Scientist: The target is a CSD domain-containing protein from unclassified Acidobacteriota: MTGIVKKIDAQGFGIIDGADGSKVPFIRSDVMNRHILEPGQKVIFSVRRVKDQAFAENVVVMREQHNW

The starting antibody Fv, numbered sequentially along each chain, is: VH: EVQLVESGAEVKKPGASVKVSCKASGYTSTDAVVHWVRQAPGQRLEWMGWIIDFSGITKYSQKFQDRVTITRDTSASTAYMELSSLRSEDTAIYYCARNDLFYYRPSSPEEGGFKFYWGQGTLVTVSS VL: QSALTQPASVSGSPGQSITISCTGTSSDIGGYNFVSWFQQHPGKAPKLMLYDVSKRASGVSSRFSGSKSGNTASLTISGLQAEDEADYYCSSMDSSGAVVFGGGTKLTVL

Predicted structure:
């Protein structure tokens, strides 16, 4: 799934606006390669369900990628 | 600007449960995390878990995960912590703490960009 | 998760500077900048002093500063005053999303 980082905090929490209109929480330690996220960045992530609530994991900042 | 008011002190017998509430007032949003942290007399702060308000998703400390349940009522701006199978070593002050998520930019300093509010604490005494 | 390691106590005289260390691992302090520092006076709730390693919370004196190197974060208080006498806790979030606190440091101002 793709989305845009909306909010973060200094303690390691964040919120993604999913491309499907969903509001998806994440922890910033789940960002791949320990990349420092900022609001407005475009991301790709996996959705994990926690008691039917979406949680983002394996968060990757979108950059130039090949379709391989 | 945000105030957290916890429920009153409790006296419990071993084996009972306790449920502490933490009500937020002032400007609040559901883009927030509430932590529960306890402190036994003369001891260190001990994190118990957190809950993300808008989603209800929780994380628990491994020490407490079998006995703690953290919930919230978003419409009442209130979080709850319930600890079951109480023992005398559970005698402590139980704090809630809350932070709101913000348009925080780690690369640019922003004064007051992280606010972390604590409740007054709830004394829970467990004695036979 | 294990606690972050802090000295049990430190002391200094009025007007001096002191430093409180907070040692973790590459899975918390070494890996991320999620370091916060809290001050706690006897009988009171903790108060946020620093966040994101080195940023001061609103209303906190510039006498308080923070840094980290490797797996160790540091709180430095310059120009010590009697009211600085308190317990100080560091905290971080580890790679699993669990919050970890230091064991606390009692600062005495002599």
């Amino acid at each position: 799934m793709t989305g845009i980082v909306k909010k973060i905090d200094a303690q390691g929490f964040g919120i993604i606006d999913g491309a499907d209109g969903s509001k998806v929480p994440f922890i910033r330690s789940d960002v791949m390669n320990r990349h420092i996220l900022e609001p407005g960045q475009k991301v790709i992530f996996s959705v994990r369900r926690v008691k039917d609530q979406a949680f983002a994991e394996n968060v990757v900042v979108m950059r130039e990628q090949h379709n391989w | 600007e945000v105030q957290l008011v916890e429920s009153g002190a409790e006296v419990k017998k071993p084996g009972a449960s306790v449920k502490v509430s933490c009500k937020a007032s002032g400007y609040t949003s559901t883009d927030a995390v509430v932590h529960w942290v306890r402190q036994a007399p003369g001891q260190r702060l001990e994190w118990m878990g957190w809950i993300i308000d808008f989603s209800g998703i929780t994380k628990y400390s491994q020490k407490f995960q079998d006995r703690v349940t953290i919930t919230r009522d978003t419409s009442a701006s209130t979080a709850y912590m319930e600890l079951s199978s109480l023992r005398s070593e559970d005698t402590a002050i139980y704090y809630c703490a809350r932070n709101d998520l913000f348009y925080y930019r780690p690369s640019s300093p922003e004064e007051g960009g992280f606010k972390f509010y604590w409740g007054q604490g709830t004394l829970v005494t467990v004695s036979s | 998760q294990s606690a972050l390691t802090q000295p049990a106590s430190v002391s200094g005289s009025p007007g001096q500077s002191i430093t409180i260390s907070c040692t973790g691992t590459s899975s918390d302090i070494g890996g991320y900048n999620f370091v916060s520092w809290f001050q706690q006076h006897p009988g009171k709730a903790p108060k946020l002093m620093l966040y994101d390693v080195s940023k001061r919370a609103s209303g906190v004196s510039s006498r308080f500063s923070g840094s980290k190197s490797g797996n160790t974060a540091s709180l430095t208080i310059s120009g010590l005053q009697a009211e600085d006498e308190a317990d100080y806790y560091c905290s971080s979030m580890d790679s699993s999303g669990a919050v970890v606190f230091g064991g606390g440091t009692k600062l005495t101002v002599l």

Colleague: All structures and binding effects here are computed predictions rather than laboratory measurements.

Scientist: What does heavy-chain Phe54Leu do in CDR-H2?

Colleague: It ranks far worse. Phe54 lies against the target's Ile15, Lys23 and Pro25, and with leucine there is no reliable model of the complex. That patch may need the broad, flat face of a ring.

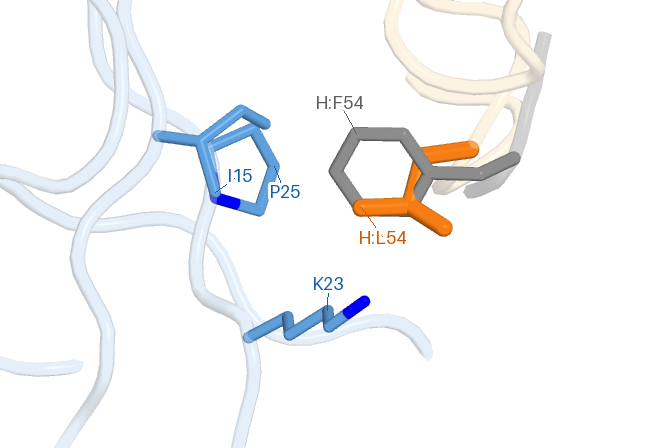
Heavy-chain Phe54Leu near target Ile15, Lys23 and Pro25, with the old side chain gray, the new one orange and target residues blue. Each close-up shows one of several predicted models, with close polar atoms joined by dashes; the text counts only contacts that most of the models share.

Scientist: And the same exchange in CDR-H3, heavy-chain Phe116Leu?

Colleague: That is a large predicted loss. Phe116 rests against the target's Gln11, while the mutant's placement is uncertain. Leucine is still hydrophobic, so the ring's reach or shape probably matters, perhaps also for supporting the loop.

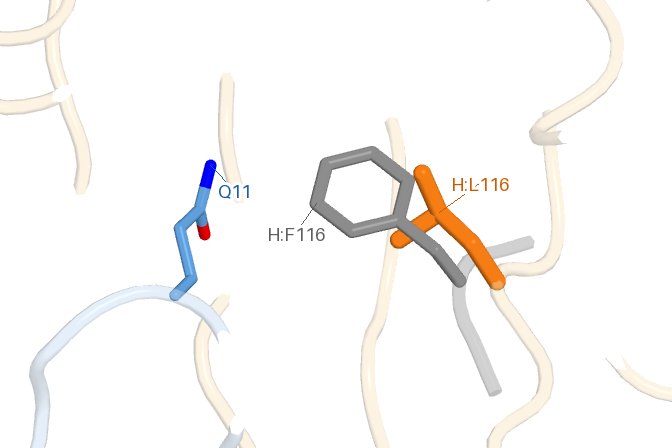
Heavy-chain Phe116Leu beside target Gln11, with the mutant laid onto the parent's pose.

Scientist: How does heavy-chain Tyr104Met fare?

Colleague: It ranks much lower. This CDR-H3 tyrosine covers the target's Ile8, Asp9 and Ala10, whereas methionine touches Ile8 and Pro39. Heavy-chain Pro106 also loses target Ile8, and heavy-chain Ser107 loses its hydrogen bonds to target Glu38. The rigid ring may help position this whole stretch of loop.

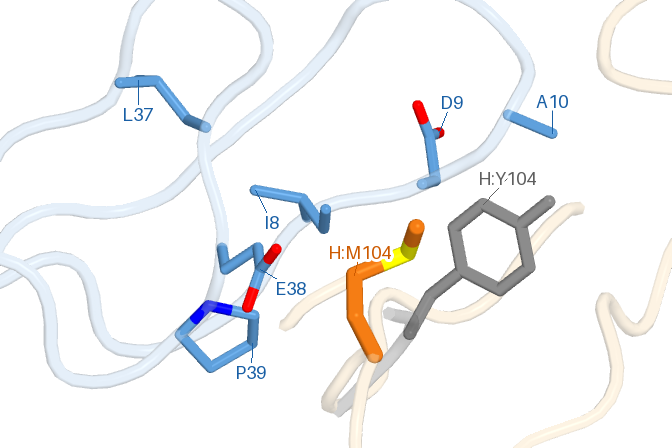
Heavy-chain Tyr104Met with target Ile8, Asp9, Ala10, Leu37, Glu38 and Pro39.

Scientist: What about light-chain Ser96His, in CDR-L3?

Colleague: The ranking is about the same, so the parent sequence stays. Serine and histidine both only graze the target's Ile27, and the added ring seems to find little to engage.

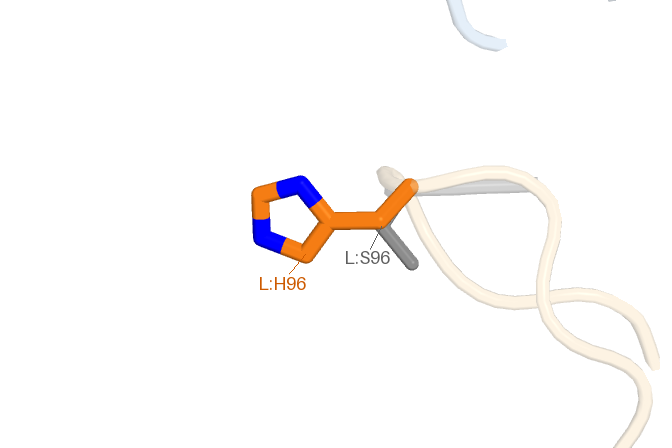
Light-chain Ser96His, with no target residue close enough to be drawn.

Scientist: What happens with heavy-chain Phe54Trp?

Colleague: This mutant ranks worse. Tryptophan keeps the contacts with target Ile15, Lys23 and Pro25, but heavy-chain Trp50 loses touch with target Ile27. The larger ring may shift the fit nearby. With the leucine result, that suggests the site is sensitive to both size and shape.

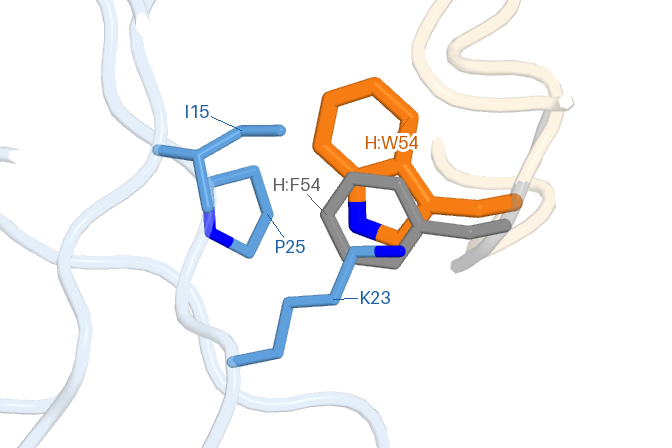
Heavy-chain Phe54Trp with target Ile15, Lys23 and Pro25.

Scientist: And light-chain Phe34Leu, in CDR-L1?

Colleague: It gives a predicted gain and becomes the parent sequence. Both side chains meet the target's Gln11, Gly12 and Arg28, so the contacts alone don't explain it. A smaller hydrophobic group may simply settle more easily there.

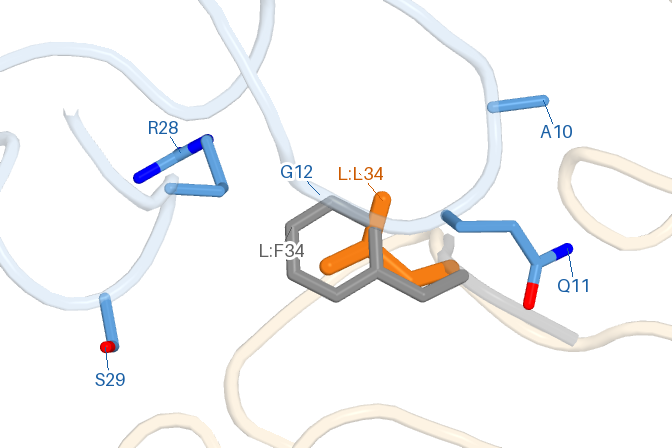
Light-chain Phe34Leu with target Ala10, Gln11, Gly12, Arg28 and Ser29.

Scientist: Suppose heavy-chain Ser55Tyr comes with light-chain Asp94Glu and Gly97Asn?

Colleague: Together they rank far lower. The original residues only skim the target: Ser55 at Pro25 and Gln53, Asp94 at Ser29, and Gly97 at Ile27 and Ser29. The mutant has no dependable docked structure. Every replacement is larger, so crowding is plausible, but no single mutation can be blamed.

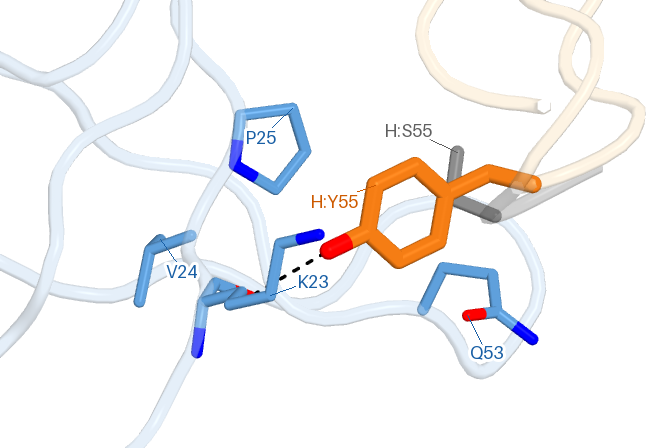
Heavy-chain Ser55Tyr with target Lys23, Val24, Pro25 and Gln53.

Scientist: How does heavy-chain Tyr104Ala compare with the parent sequence?

Colleague: The predicted loss is large. Alanine makes no lasting contact in place of tyrosine's with target Ile8, Asp9 and Ala10. Heavy-chain Phe114 picks up Ile8, but heavy-chain Pro106 leaves target Ile8 and Ile36, and heavy-chain Ser107 loses a hydrogen bond to target Glu38. As with methionine, removing the ring seems to unsettle the loop.

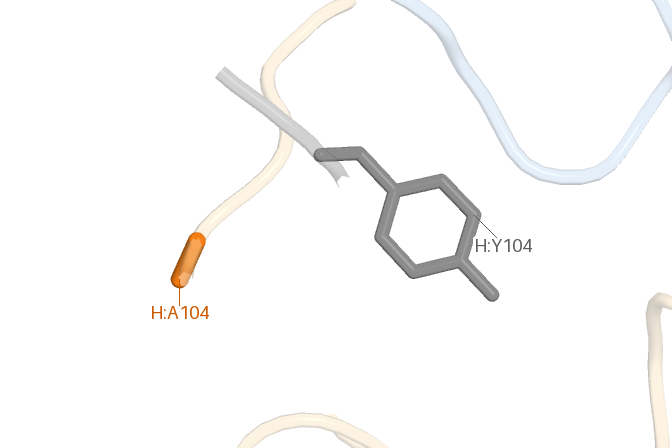
Heavy-chain Tyr104Ala, with the parent laid onto the new pose and no target residue close enough to be drawn.

Scientist: What about heavy-chain Ile57Lys with light-chain Gly31Tyr and Ser95Val?

Colleague: That mutant ranks much worse. In the parent sequence, Ile57 nestles against target Val50, Gln53 and Phe55, the Ser95 backbone hydrogen-bonds to target Ser29, and Gly31 has no consistent contact. The mutant cannot be placed with confidence. A charge on that largely hydrophobic patch could be costly, though Ile57Lys isn't isolated here.

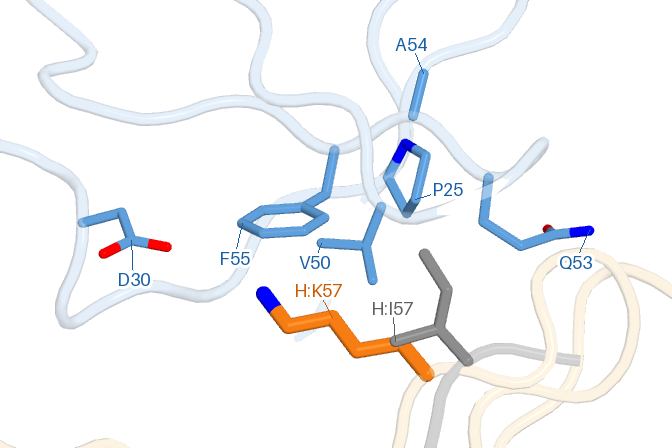
Heavy-chain Ile57Lys with target Pro25, Asp30, Val50, Gln53, Ala54 and Phe55.

Scientist: And heavy-chain Ser55Ala, Phe102Asn and Arg105Tyr together?

Colleague: They rank higher, and all three enter the parent sequence. Ala55, like serine, just brushes target Pro25 and Gln53. Asn102 keeps the backbone-to-backbone hydrogen bond with target Ile8, which needs no particular side chain. Tyr105 trades arginine's salt bridge with target Glu38 for packing against Glu38 and Pro39. Exposed salt bridges often contribute little, which may make the trade affordable, but the credit belongs to the set.

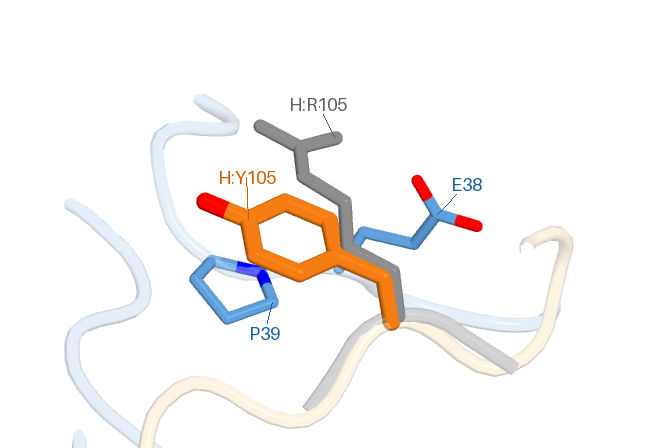
Heavy-chain Arg105Tyr with target Glu38 and Pro39.

Scientist: What comes of heavy-chain Ile52Ser with light-chain Ser36Val and Gly97Phe?

Colleague: A large predicted loss. Ile52 sits against target Phe13 and Pro25, Ser36 hydrogen-bonds to target Gln11, and Gly97 lightly touches target Ile27 and Ser29. No trustworthy binding arrangement emerges for the mutant. It removes hydrophobic surface, removes a hydroxyl and adds bulk in place of glycine, and any of these could matter.

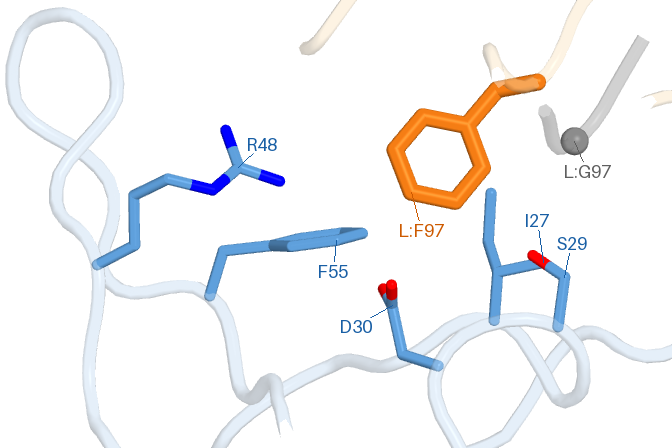
Light-chain Gly97Phe with target Ile27, Ser29, Asp30, Arg48 and Phe55.

Scientist: Does heavy-chain Leu101Ile make a difference?

Colleague: It ranks better and is carried forward. Isoleucine keeps leucine's contacts with target Lys7, Ile8, Phe13, Gly14 and Ile15, while giving up Asp9. Heavy-chain Tyr103 also takes over target Ile8, Asp9 and Ala10 from heavy-chain Tyr104. Branching closer to the backbone may favor a different seating of CDR-H3, still with a tyrosine over that patch.

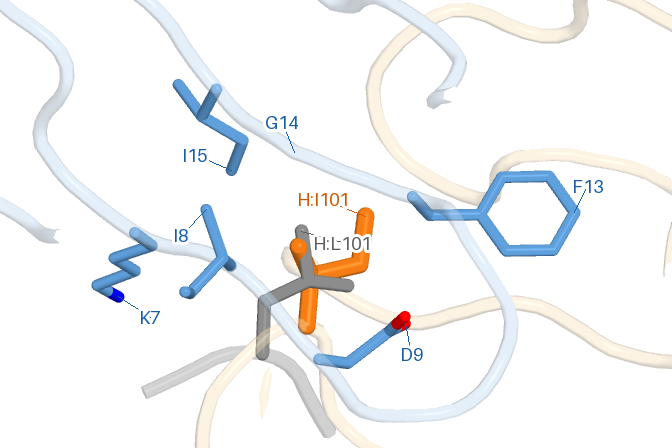
Heavy-chain Leu101Ile with target Lys7, Ile8, Asp9, Phe13, Gly14 and Ile15.

Scientist: And heavy-chain Phe114Tyr, further along that loop?

Colleague: The ranking is essentially unchanged, and the parent sequence keeps phenylalanine. Either ring lies against target Asp9, Ala10 and Gln11. Heavy-chain Asn99 gains contact with target Gln11, and heavy-chain Asn102 with target Lys7, but extra contacts need not improve a design. The hydroxyl appears merely tolerated.

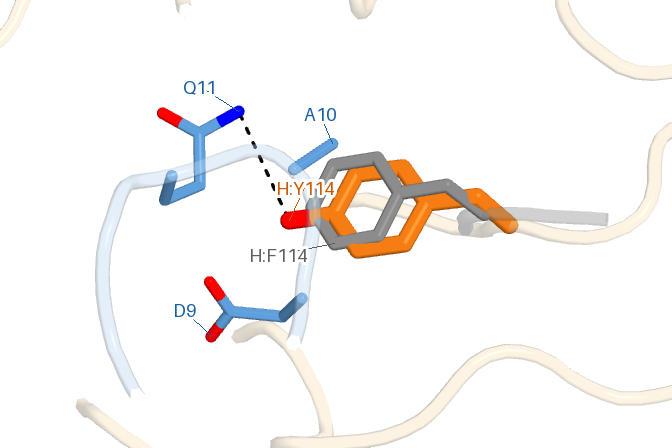
Heavy-chain Phe114Tyr with target Asp9, Ala10 and Gln11.

Scientist: What does the reversal, light-chain Leu34Phe, do in this background?

Colleague: It ranks lower. Leucine now touches target Gly12 and Arg28, and phenylalanine adds Gln11, so the contacts don't account for the drop. Leucine is preferred in both backgrounds, which suggests that fit matters more here than area covered.

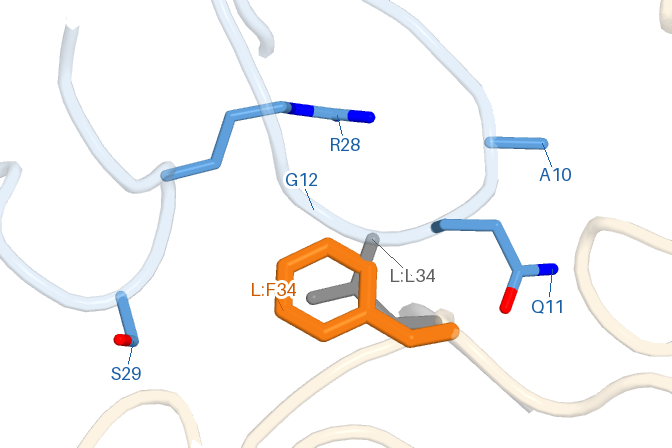
Light-chain Leu34Phe with target Ala10, Gln11, Gly12, Arg28 and Ser29.

Scientist: How about heavy-chain Asn99Leu and Tyr103Gly with light-chain Ser95Gly?

Colleague: The combination ranks far worse. Leu99 touches target Asp9 and Gln11 but cannot make asparagine's hydrogen bond to Asp9. Gly103 retains the backbone bond to target Ile8 but loses the ring's cover of Ile8, Asp9 and Ala10. Position 95 stays marginal beside target Ser29. Heavy-chain Asn102 also loses its backbone bond to Ile8, and light-chain Met93 leaves target Gly12 and Ile27. The glycines may loosen both loops, though the individual effects can't be separated.

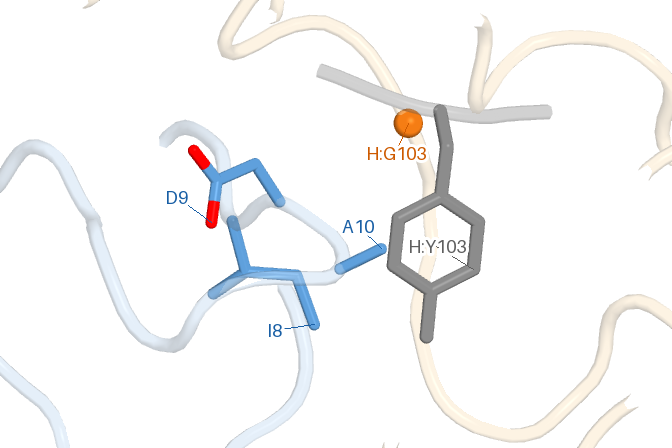
Heavy-chain Tyr103Gly with target Ile8, Asp9 and Ala10.

Scientist: And heavy-chain Asp31His and Phe54Tyr with light-chain Tyr32Phe?

Colleague: They bring a large predicted loss. His31 still touches target Ile15 but lacks aspartate's salt bridges to Lys7 and Lys23. Tyr54 keeps target Ile15 and Pro25 but loses Lys23, while Phe32 preserves the contacts with target Arg28 and Ser29. Light-chain Gly97 gains a backbone hydrogen bond to Ser29, but heavy-chain Ile57 loses target Gln53, and heavy-chain Ile101 loses Lys7 and Ile8. Losing the charge pairing is a plausible cause, though not an isolated one.

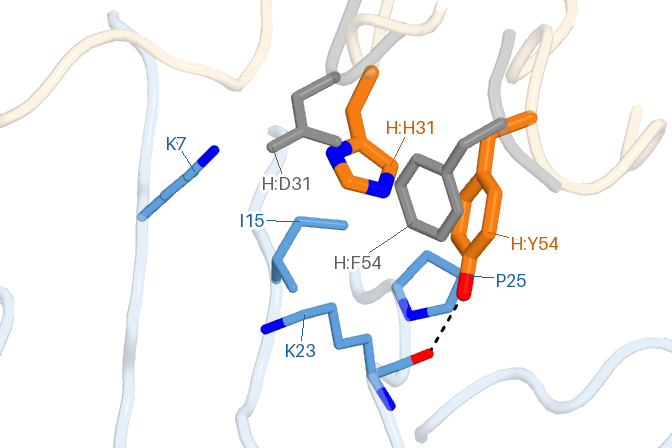
Heavy-chain Phe54Tyr and Asp31His with target Lys7, Ile15, Lys23 and Pro25.

Scientist: Which design comes out best overall?

Colleague: The one with heavy-chain Ser55Ala, Leu101Ile, Phe102Asn and Arg105Tyr plus light-chain Phe34Leu. It ranks far better than the start and has a confidently predicted interface: VH: EVQLVESGAEVKKPGASVKVSCKASGYTSTDAVVHWVRQAPGQRLEWMGWIIDFAGITKYSQKFQDRVTITRDTSASTAYMELSSLRSEDTAIYYCARNDINYYYPSSPEEGGFKFYWGQGTLVTVSS VL: QSALTQPASVSGSPGQSITISCTGTSSDIGGYNLVSWFQQHPGKAPKLMLYDVSKRASGVSSRFSGSKSGNTASLTISGLQAEDEADYYCSSMDSSGAVVFGGGTKLTVL

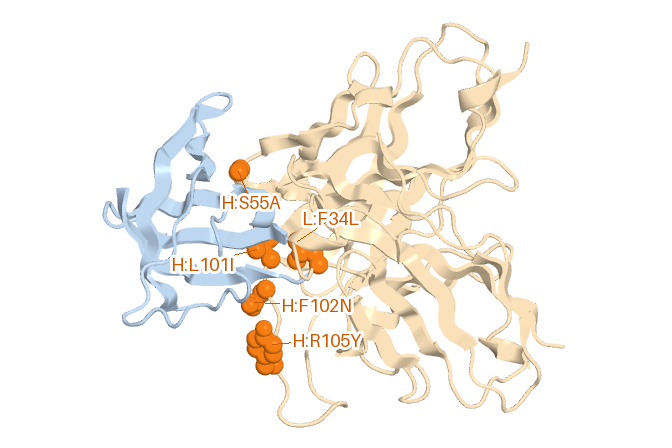
The final complex, with the target pale blue, the binder pale orange and side chains that differ from the start as orange spheres.

Scientist: So what does this target want from a binder?

Colleague: The predictions favor hydrophobic cover over the target's strands around Phe13, Ile15, Pro25 and Ile27, supplied by heavy-chain Val33, Trp50, Ile52, Phe54 and Ile101 and light-chain Met93. Heavy-chain Ile57 extends that cover to target Val50 and Phe55. Shape matters, with phenylalanine preferred at heavy-chain 54, isoleucine at heavy-chain 101 and leucine at light-chain 34.

Along target Ile8 to Gln11, they favor aromatic CDR-H3 residues: a tyrosine over Ile8 to Ala10, either phenylalanine or tyrosine at heavy-chain 114, and phenylalanine at heavy-chain 116. The best design also keeps backbone hydrogen bonds to target Ile8, heavy-chain Asp31 paired with target Lys7 and Lys23, and hydrogen bonds from heavy-chain Asn99 to target Asp9 and light-chain Ser36 to target Gln11. Evidence for those polar contacts comes only from combined mutations.

The predictions argue against replacing heavy-chain Phe54, Tyr104 or Phe116 with non-aromatic residues, or enlarging Phe54 to tryptophan. Less certainly, they discourage charge at heavy-chain 57 and added bulk at heavy-chain 55 or light-chain 97.